# Reading an antibody interface on hydroxyisourate hydrolase

The surface this antibody Fv covers on hydroxyisourate hydrolase from Hyphomicrobiales is built around two strands and the acidic loop that joins them, with neighboring loops and short stretches of helix around the rim. It offers a mixture of exposed backbone, hydrophobic side chains and charges of both signs. All the structures and outcomes described here come from computation, and none has been measured.

Target: MPGISIHAVDIGRGAAAKGLRVRVDRIGDETSTFVADGLVGANGLVNAAALGGVMPSGVYEATFYIGEYLAAGGTTPTFLDIVPFRFAINDPESHCHLPFKFTPYGFSCFRGAE

Starting Fv: VH: QVQLVQSGAEVKKPGSSVKVSCKASGGSISDLLISWVRQAPGQGLEWMGWITRLFRNTNYAQKFQGRVIITADESSNTAYMELNSLKSEDTAVYYCAKMRDGSSRDPTDNDYGAFDIWGQGTMVTVSS VL: DIVLTQTPLSLPVSLGDQASISCRSSQSLLYYRYKNNLHWYLQKPGQSPKLLIYKTSKRYSGVPDRFSGSGSGTDFTLKISRVEAEDLGVYFCSQASFMLRFTFGAGTKLELK

This is the structural model for those sequences.
Amino acid sequence: MPGISIHAVDIGRGAAAKGLRVRVDRIGDETSTFVADGLVGANGLVNAAALGGVMPSGVYEATFYIGEYLAAGGTTPTFLDIVPFRFAINDPESHCHLPFKFTPYGFSCFRGAE
Amino acid sequence: QVQLVQSGAEVKKPGSSVKVSCKASGGSISDLLISWVRQAPGQGLEWMGWITRLFRNTNYAQKFQGRVIITADESSNTAYMELNSLKSEDTAVYYCAKMRDGSSRDPTDNDYGAFDIWGQGTMVTVSS
Amino acid sequence: DIVLTQTPLSLPVSLGDQASISCRSSQSLLYYRYKNNLHWYLQKPGQSPKLLIYKTSKRYSGVPDRFSGSGSGTDFTLKISRVEAEDLGVYFCSQASFMLRFTFGAGTKLELK
Repeated sequence: MPGISIHAVDIGRGAAAKGLRVRVDRIGDETSTFVADGLVGANGLVNAAALGGVMPSGVYEATFYIGEYLAAGGTTPTFLDIVPFRFAINDPESHCHLPFKFTPYGFSCFRGAE
Repeated sequence: QVQLVQSGAEVKKPGSSVKVSCKASGGSISDLLISWVRQAPGQGLEWMGWITRLFRNTNYAQKFQGRVIITADESSNTAYMELNSLKSEDTAVYYCAKMRDGSSRDPTDNDYGAFDIWGQGTMVTVSS
Repeated sequence: DIVLTQTPLSLPVSLGDQASISCRSSQSLLYYRYKNNLHWYLQKPGQSPKLLIYKTSKRYSGVPDRFSGSGSGTDFTLKISRVEAEDLGVYFCSQASFMLRFTFGAGTKLELK
């Protein structure tokens, strides 16, 4: 399946980051264009149907609104706020899976195995 | 700079449909988020929905869900808004507008949300 | 959906007056550490709306510095320091919430006394 999937885990709670807002943009030379956004669901996946379609080759950026998520969960954010992750899609027919794991103080994001 | 030019005024009967066009120039329709906003006579602005053609992403206001279809055709560089099952309260000026682009060099400027270029408007009158 | 309430609905002025228009949101528009996604438009008679202020306080290209926007959370204000004839018309606030779902205020008509 082509497209982008994003799986977000709140390591501090040991659970899917349900309610985390994520936005995806396509990055051009001077401008960026909106692709999709959605909330992380109970299964840990970002719920955004447009991400499941074929994505043209190019540079993309996923933006994770961690500060908003922490505040909504009753944790005052003191370090991480918004995390952009810029990546490339070179084969639109392949699926791009992005595991995103975070605490209030750090994160990892990488091209996952599919 | 992008310009948006809309189709001409239409008079329609209740129960029929209307399809308003919005032709882009100075840019590709596929690179734009095109939104449709209407304004009944003497009234305020009401968002109807938007499309990003390149990503086949659409979003409709709840009030219009099931009655509105927003599409775009790359070959003609034109977006369309079709409103079905017309009623007299659908009499309005219909605008297309593009959302402001973000900056590739400033990721904090990726919260677009504003319509910076508007079409001239298309009057749709629904009467018996 | 988020409801935006503008006050006043009509604002009679003399040229040179200061003007202040309020927009209140039914829910907080506050992202943590970011300005709220609240915008202002001017619609002159017979014309399409034109963008004035975006992201609460940023002036769009070509907009004179007599226009300023401020606010946070639920309360937002557009100010005109000295009203000129070309400023007359209807002012709309708008917001773009999550998933880019838009709503508009009912408008404020700025008109001569």

Binder residues always carry VH or VL, and residues without a prefix belong to the target. Numbering runs sequentially along each chain and follows no antibody scheme.

In the starting model, VH W50, VH Y112 and VL L100 gather around target F34. CDR-H3 follows the target from D29 to S32, CDR-H2 reaches V35, M55 and P56, CDR-L3 covers D37 to L39, and CDR-L1 lies by D81. Each round applies one or two substitutions to the incumbent, the best design so far, and is judged against it.

## CDR-H3 and the surrounding loops

Round 1 combines VH S104P with VL Y31F, and the pair is predicted to be severely damaging. VH S104 hydrogen bonds to the backbone of D29 and E30 and pairs its own backbone with that of E30, while VL Y31 only grazes R21 and E68. Proline has neither a hydroxyl nor a backbone NH, so it is the likelier culprit. However, the variant cannot be placed reliably on the target, and the two effects are not separated.

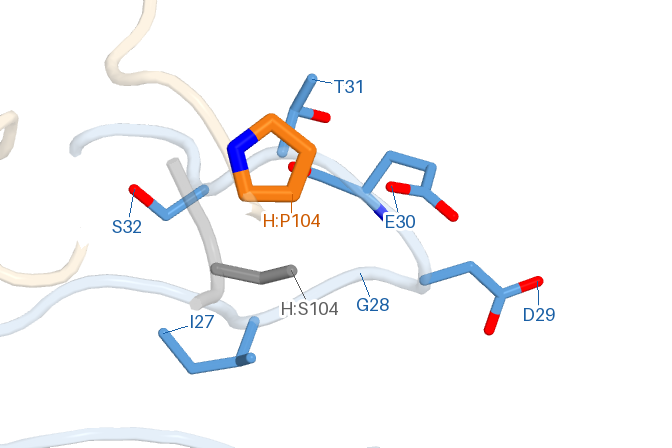
VH S104P near target residues I27 to S32, with the variant laid onto the earlier design's pose, the old side chain in gray, the new one in orange and target residues in blue. These views use one predicted model apiece and draw its polar contacts as dashes; the description keeps to bonds found in a majority of the models.

In round 2, VL R33E alone makes the modelled interaction much weaker. The arginine rests against D81, and the glutamate variant has no dependable docking arrangement. Putting a negative charge beside a target carboxylate plausibly turns attraction into repulsion.

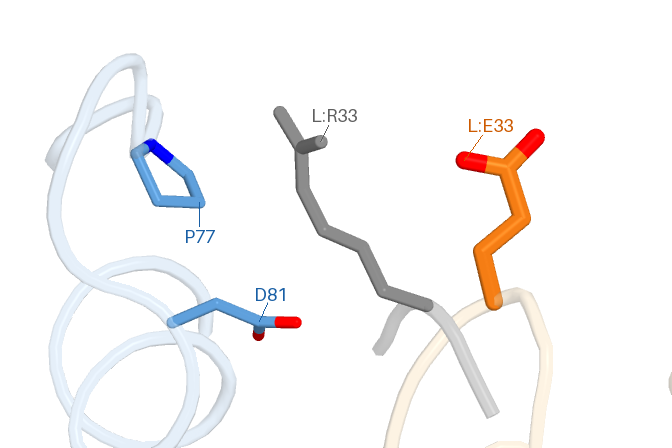
VL R33E with target P77 and D81.

Round 3 tries VH F55Y with VL L100N, which is predicted to destabilize the complex greatly. VH F55 lies against R26, V35 and M55, and VL L100 against F34. Both substitutions bring polar groups into largely hydrophobic contacts, where shedding water may cost more than it returns. Again there is no trustworthy pose to inspect, and either change could be responsible.

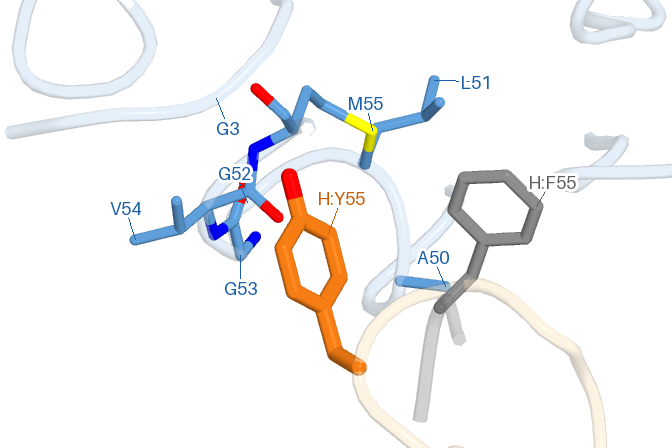
VH F55Y, laid onto the earlier design's pose, with target G3 and A50 to M55.

With VH R105Y and VL F98L in round 4, the modelled interaction gets weaker. VH R105 has no stable partner, whereas its tyrosine replacement touches E30. VL F98 spans R21, D37, G38 and L39, but leucine reaches only R21 and L39. A flat ring may cover this stretch better, although the loss of a positive charge near the acidic loop could also matter. The starting design remains the incumbent.

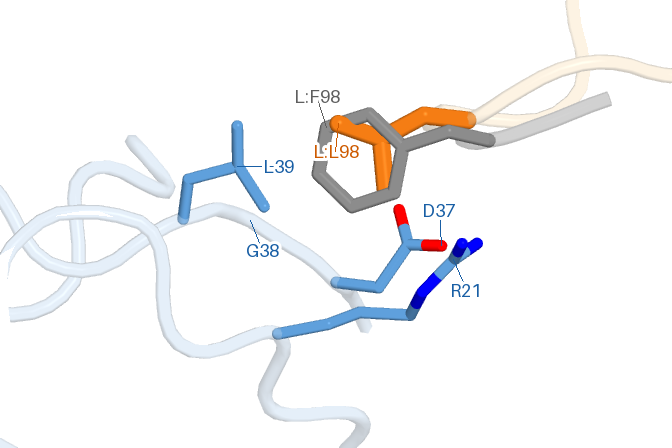
VL F98L with target R21, D37, G38 and L39.

## The CDR-L1 and CDR-H2 flanks

Round 5 makes the single substitution VL Y34D, which is predicted to be advantageous. The tyrosine only brushes I82, and the aspartate makes no consistent contact, so direct contacts do not explain the gain. Elsewhere, hydrogen bonds appear from VH N110 to S32, from the VL Y31 backbone to R21 and from VL Y32 to D81, while VL Y32 leaves G67. The loops may be settling differently. VL Y34D is carried forward.

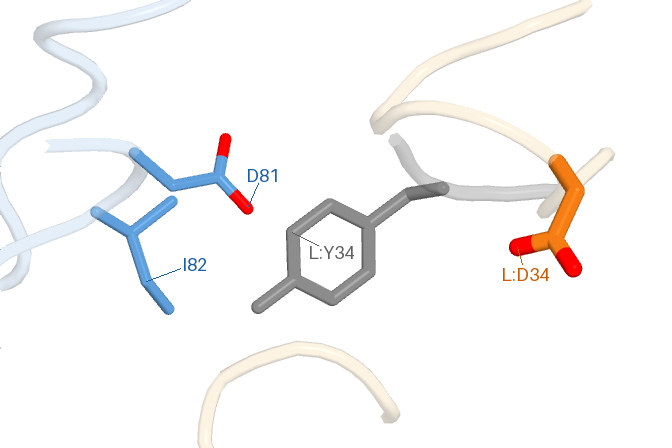
VL Y34D with target D81 and I82.

Round 6 pairs VH T52I with VL Y32R and is predicted to stabilize the complex. VH T52 scarcely reaches F34, but isoleucine sits against its ring, a natural match for a branched hydrocarbon. VL Y32 contacts Y65, D81 and I82 and hydrogen bonds to D81, whereas the arginine has no settled partner in this model. In CDR-H3, VH S104 and VH R105 gain hydrogen bonds to the target backbone, while a few other contacts lapse. Better burial of F34 is an appealing explanation, but it is not isolated. Both substitutions join the incumbent.

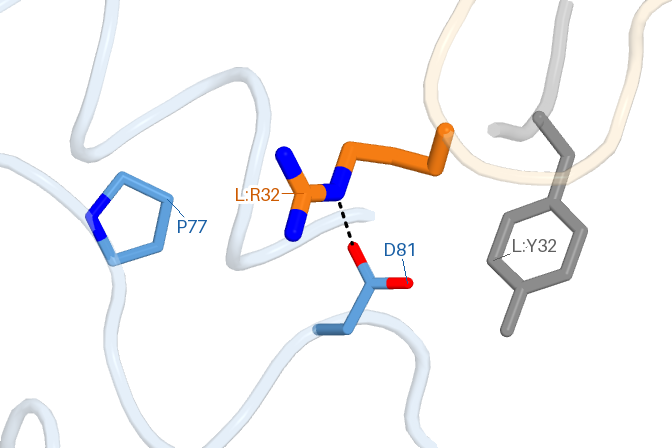
VL Y32R with target P77 and D81, the old binder laid onto the new pose.

VH L54Q, in round 7, is predicted to be damaging. It trades the leucine's contact with P56 for a hydrogen bond to R26. Farther away, the losses include a salt bridge between VH D111 and R23 and the hydrogen bond from VH Y112 to D25. A surface hydrogen bond has to compete with water and may not repay the lost nonpolar contact. The leucine stays.

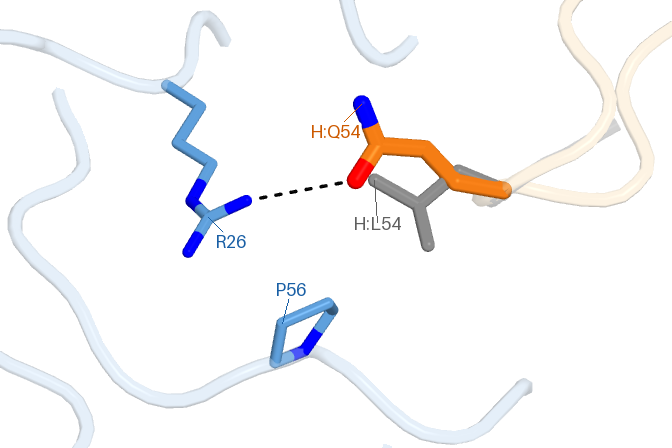
VH L54Q with target R26 and P56.

## CDR-H3 along the target strand

Round 8 introduces VH Y112N, which is predicted to be tolerated, with little net change. The tyrosine contacts R23, D25, S32, T33 and F34 and hydrogen bonds to D25 and S32, while asparagine merely skims R23. Other CDR-H3 contacts shift, with VH P107 meeting P84, but they do not clearly explain why so large a loss costs so little. A residue with many contacts is not necessarily essential. The incumbent keeps its tyrosine.

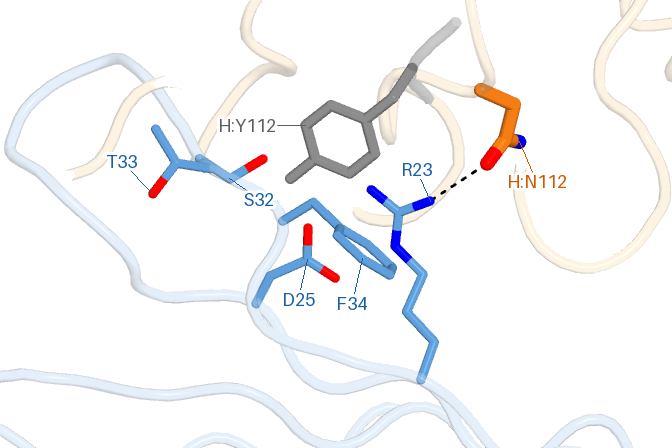
VH Y112N with target R23, D25, S32, T33 and F34.

In round 9, VH G102K and VL F98Y leave the modelled interaction about as strong as before. The lysine keeps the glycine's backbone hydrogen bond to S32 and adds packing there, but brings its positive charge close to R23. VL Y98 retains the phenylalanine's contacts and adds a hydrogen bond to the L39 backbone. The changes may each be neutral or may cancel, and neither is kept.

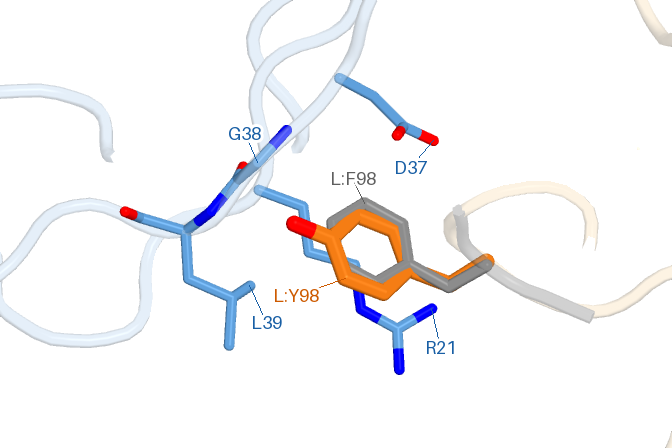
VL F98Y with target R21, D37, G38 and L39.

Round 10, VH L33T with VH S104Q, is predicted to destabilize the complex sharply. At VH position 33, only a marginal contact with F34 disappears. In the incumbent, VH S104 hydrogen bonds to the backbone of G28, D29, E30 and T31. Glutamine keeps only the G28 bond and the main-chain pairing with E30, although it packs against I27, E30 and T31. Together with round 1, this suggests that a small hydroxyl suits the loop, though neither round changes the serine alone.

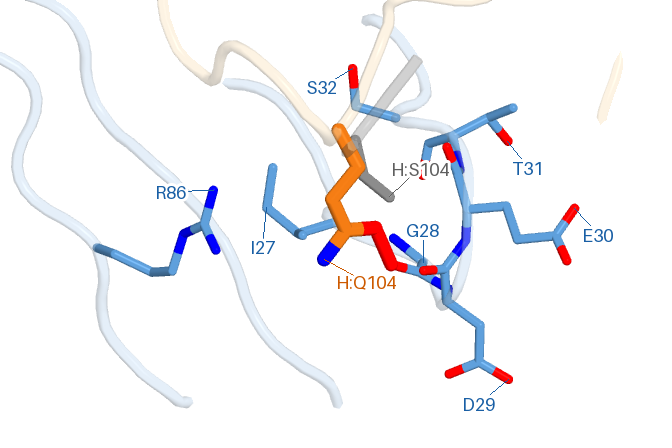
VH S104Q with target residues I27 to S32 and R86.

VH D101A accompanies VH Y112N in round 11, and the combination is predicted to be tolerated without a clear gain. Alanine keeps the aspartate's contact with T31 but loses T33, and the asparagine again gives up the tyrosine's network for a faint touch on R23. Neither original side chain appears indispensable in this background. The incumbent is unchanged.

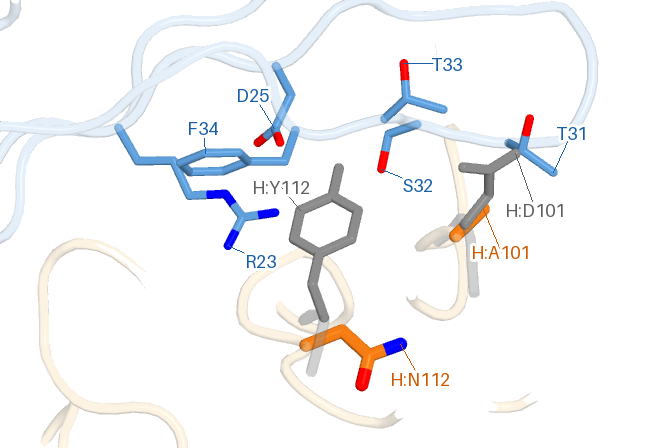
VH Y112N and VH D101A with target R23, D25 and T31 to F34.

Round 12 brings in VH D101K and VH G102L, and the modelled interaction gets stronger. Their direct contacts do not explain it: lysine meets T31 and T33 as aspartate does, and leucine preserves the backbone pairing with S32. Nearby, VH Y112 exchanges its hydrogen bond to S32 for bonds to the backbone of T33 and F34, and VH D111 loses its salt bridge with R23. A change in loop shape, or a more positive charge near the acidic target loop, could contribute. Both substitutions are carried forward.

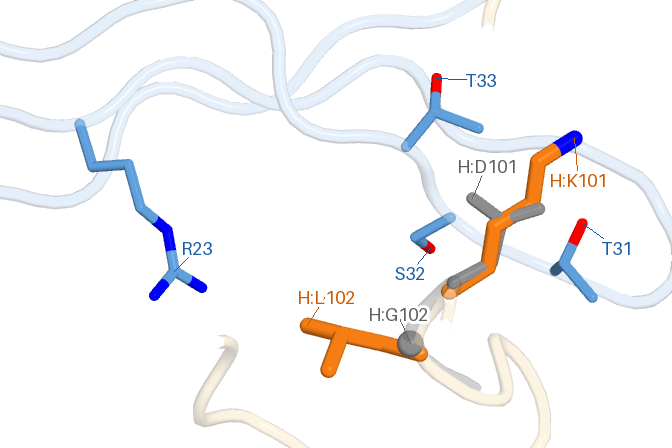
VH D101K and VH G102L with target R23, T31, S32 and T33.

## The D81 patch and the aromatic contacts

Round 13 tests VL R32Y with VL R33T, a pair predicted to be roughly neutral. In the incumbent, both arginines now form salt bridges with D81, and VL R33 also touches I82. In the variant, the tyrosine lies against G67 and P77 and the threonine against Y65. New packing may offset the lost salt bridges. Set beside round 2, this suggests that the patch accepts neutral partners more readily than an acidic one. The arginines remain.

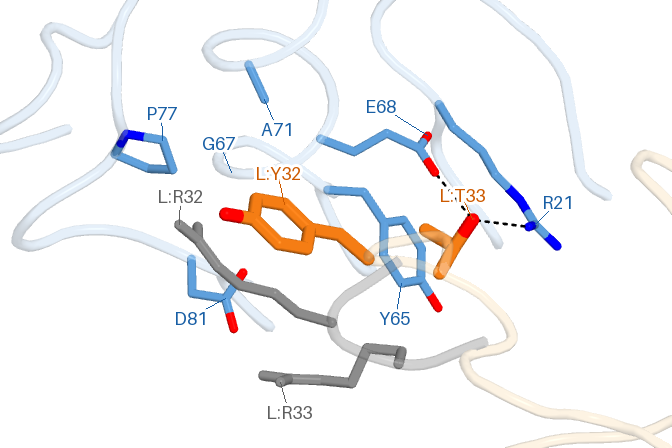
VL R32Y and VL R33T with target residues including Y65, G67, P77 and D81, the old binder laid onto the new pose.

In round 14, VH F55I with VH Y112F is predicted to be highly damaging. VH F55 spans R26, V35, M55 and P56, whereas isoleucine reaches only V35. VH F112 still contacts R23, D25 and F34 but loses T33 and the tyrosine's hydrogen bonds. VH K101 also lets go of T33, and VL F98 of G38 and L39. Because VH Y112N is tolerated in earlier rounds, suspicion falls mainly on VH F55I, although phenylalanine beside D25 could carry its own penalty. Neither substitution is kept.

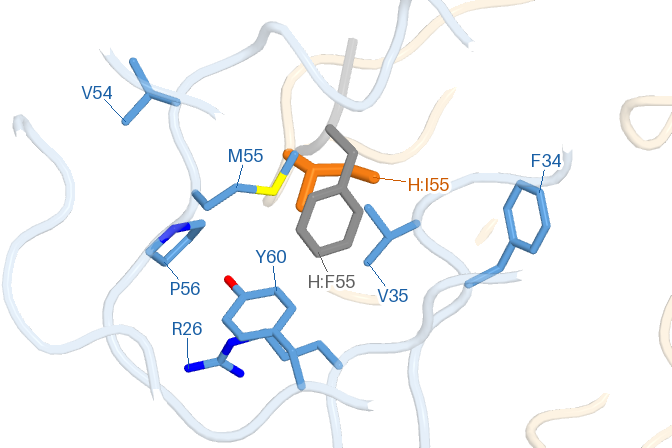
VH F55I with target residues including R26, V35, M55 and P56.

## The interface as a whole

The best design is the incumbent from round 12, which carries VH T52I, VH D101K, VH G102L, VL Y32R and VL Y34D. Its predicted interaction is much stronger than that of the starting design, and its interface is modelled with confidence. In this model, VL D34 forms a salt bridge with R21 and VH R105 forms one with E30.

Final Fv: VH: QVQLVQSGAEVKKPGSSVKVSCKASGGSISDLLISWVRQAPGQGLEWMGWIIRLFRNTNYAQKFQGRVIITADESSNTAYMELNSLKSEDTAVYYCAKMRKLSSRDPTDNDYGAFDIWGQGTMVTVSS VL: DIVLTQTPLSLPVSLGDQASISCRSSQSLLYRRDKNNLHWYLQKPGQSPKLLIYKTSKRYSGVPDRFSGSGSGTDFTLKISRVEAEDLGVYFCSQASFMLRFTFGAGTKLELK

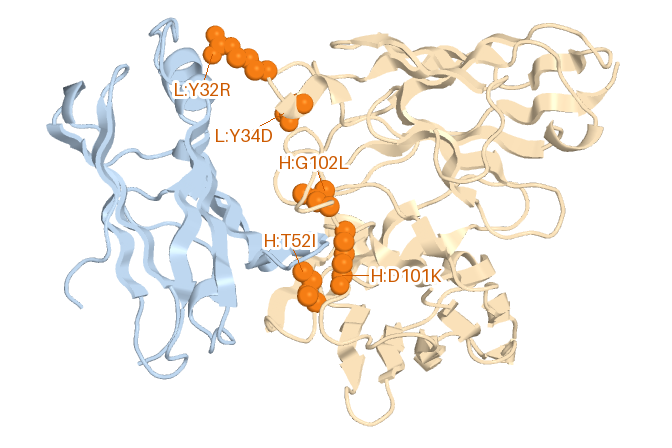
The whole final complex, with the target in pale blue, the binder in pale orange and the side chains that differ from the start as orange spheres.

The predictions favor hydrophobic cover for target F34, supplied here by VH W50, VH I52 and VL L100, together with VH L54 against P56 and the ring of VH F55 across R26, V35, M55 and P56. They also favor a CDR-H3 that hydrogen bonds to the target backbone, with a small serine at VH 104 beside G28 to T31. At VH 102, the main-chain pairing with S32 survives with glycine, lysine or leucine, and the preferred combination is VH K101 with VH L102.

On the light chain, the models favor an aromatic ring at VL 98, aspartate over tyrosine at VL 34, and positive or suitably packed neutral residues near D81. VH 112 appears more forgiving than its contacts suggest, at least toward asparagine.

The clearest things to avoid, each predicted from a single substitution, are glutamate at VL 33 and glutamine at VH 54. Paired substitutions also argue, less directly, against replacing VH S104 or VH F55, shrinking VL F98, or making VL L100 polar.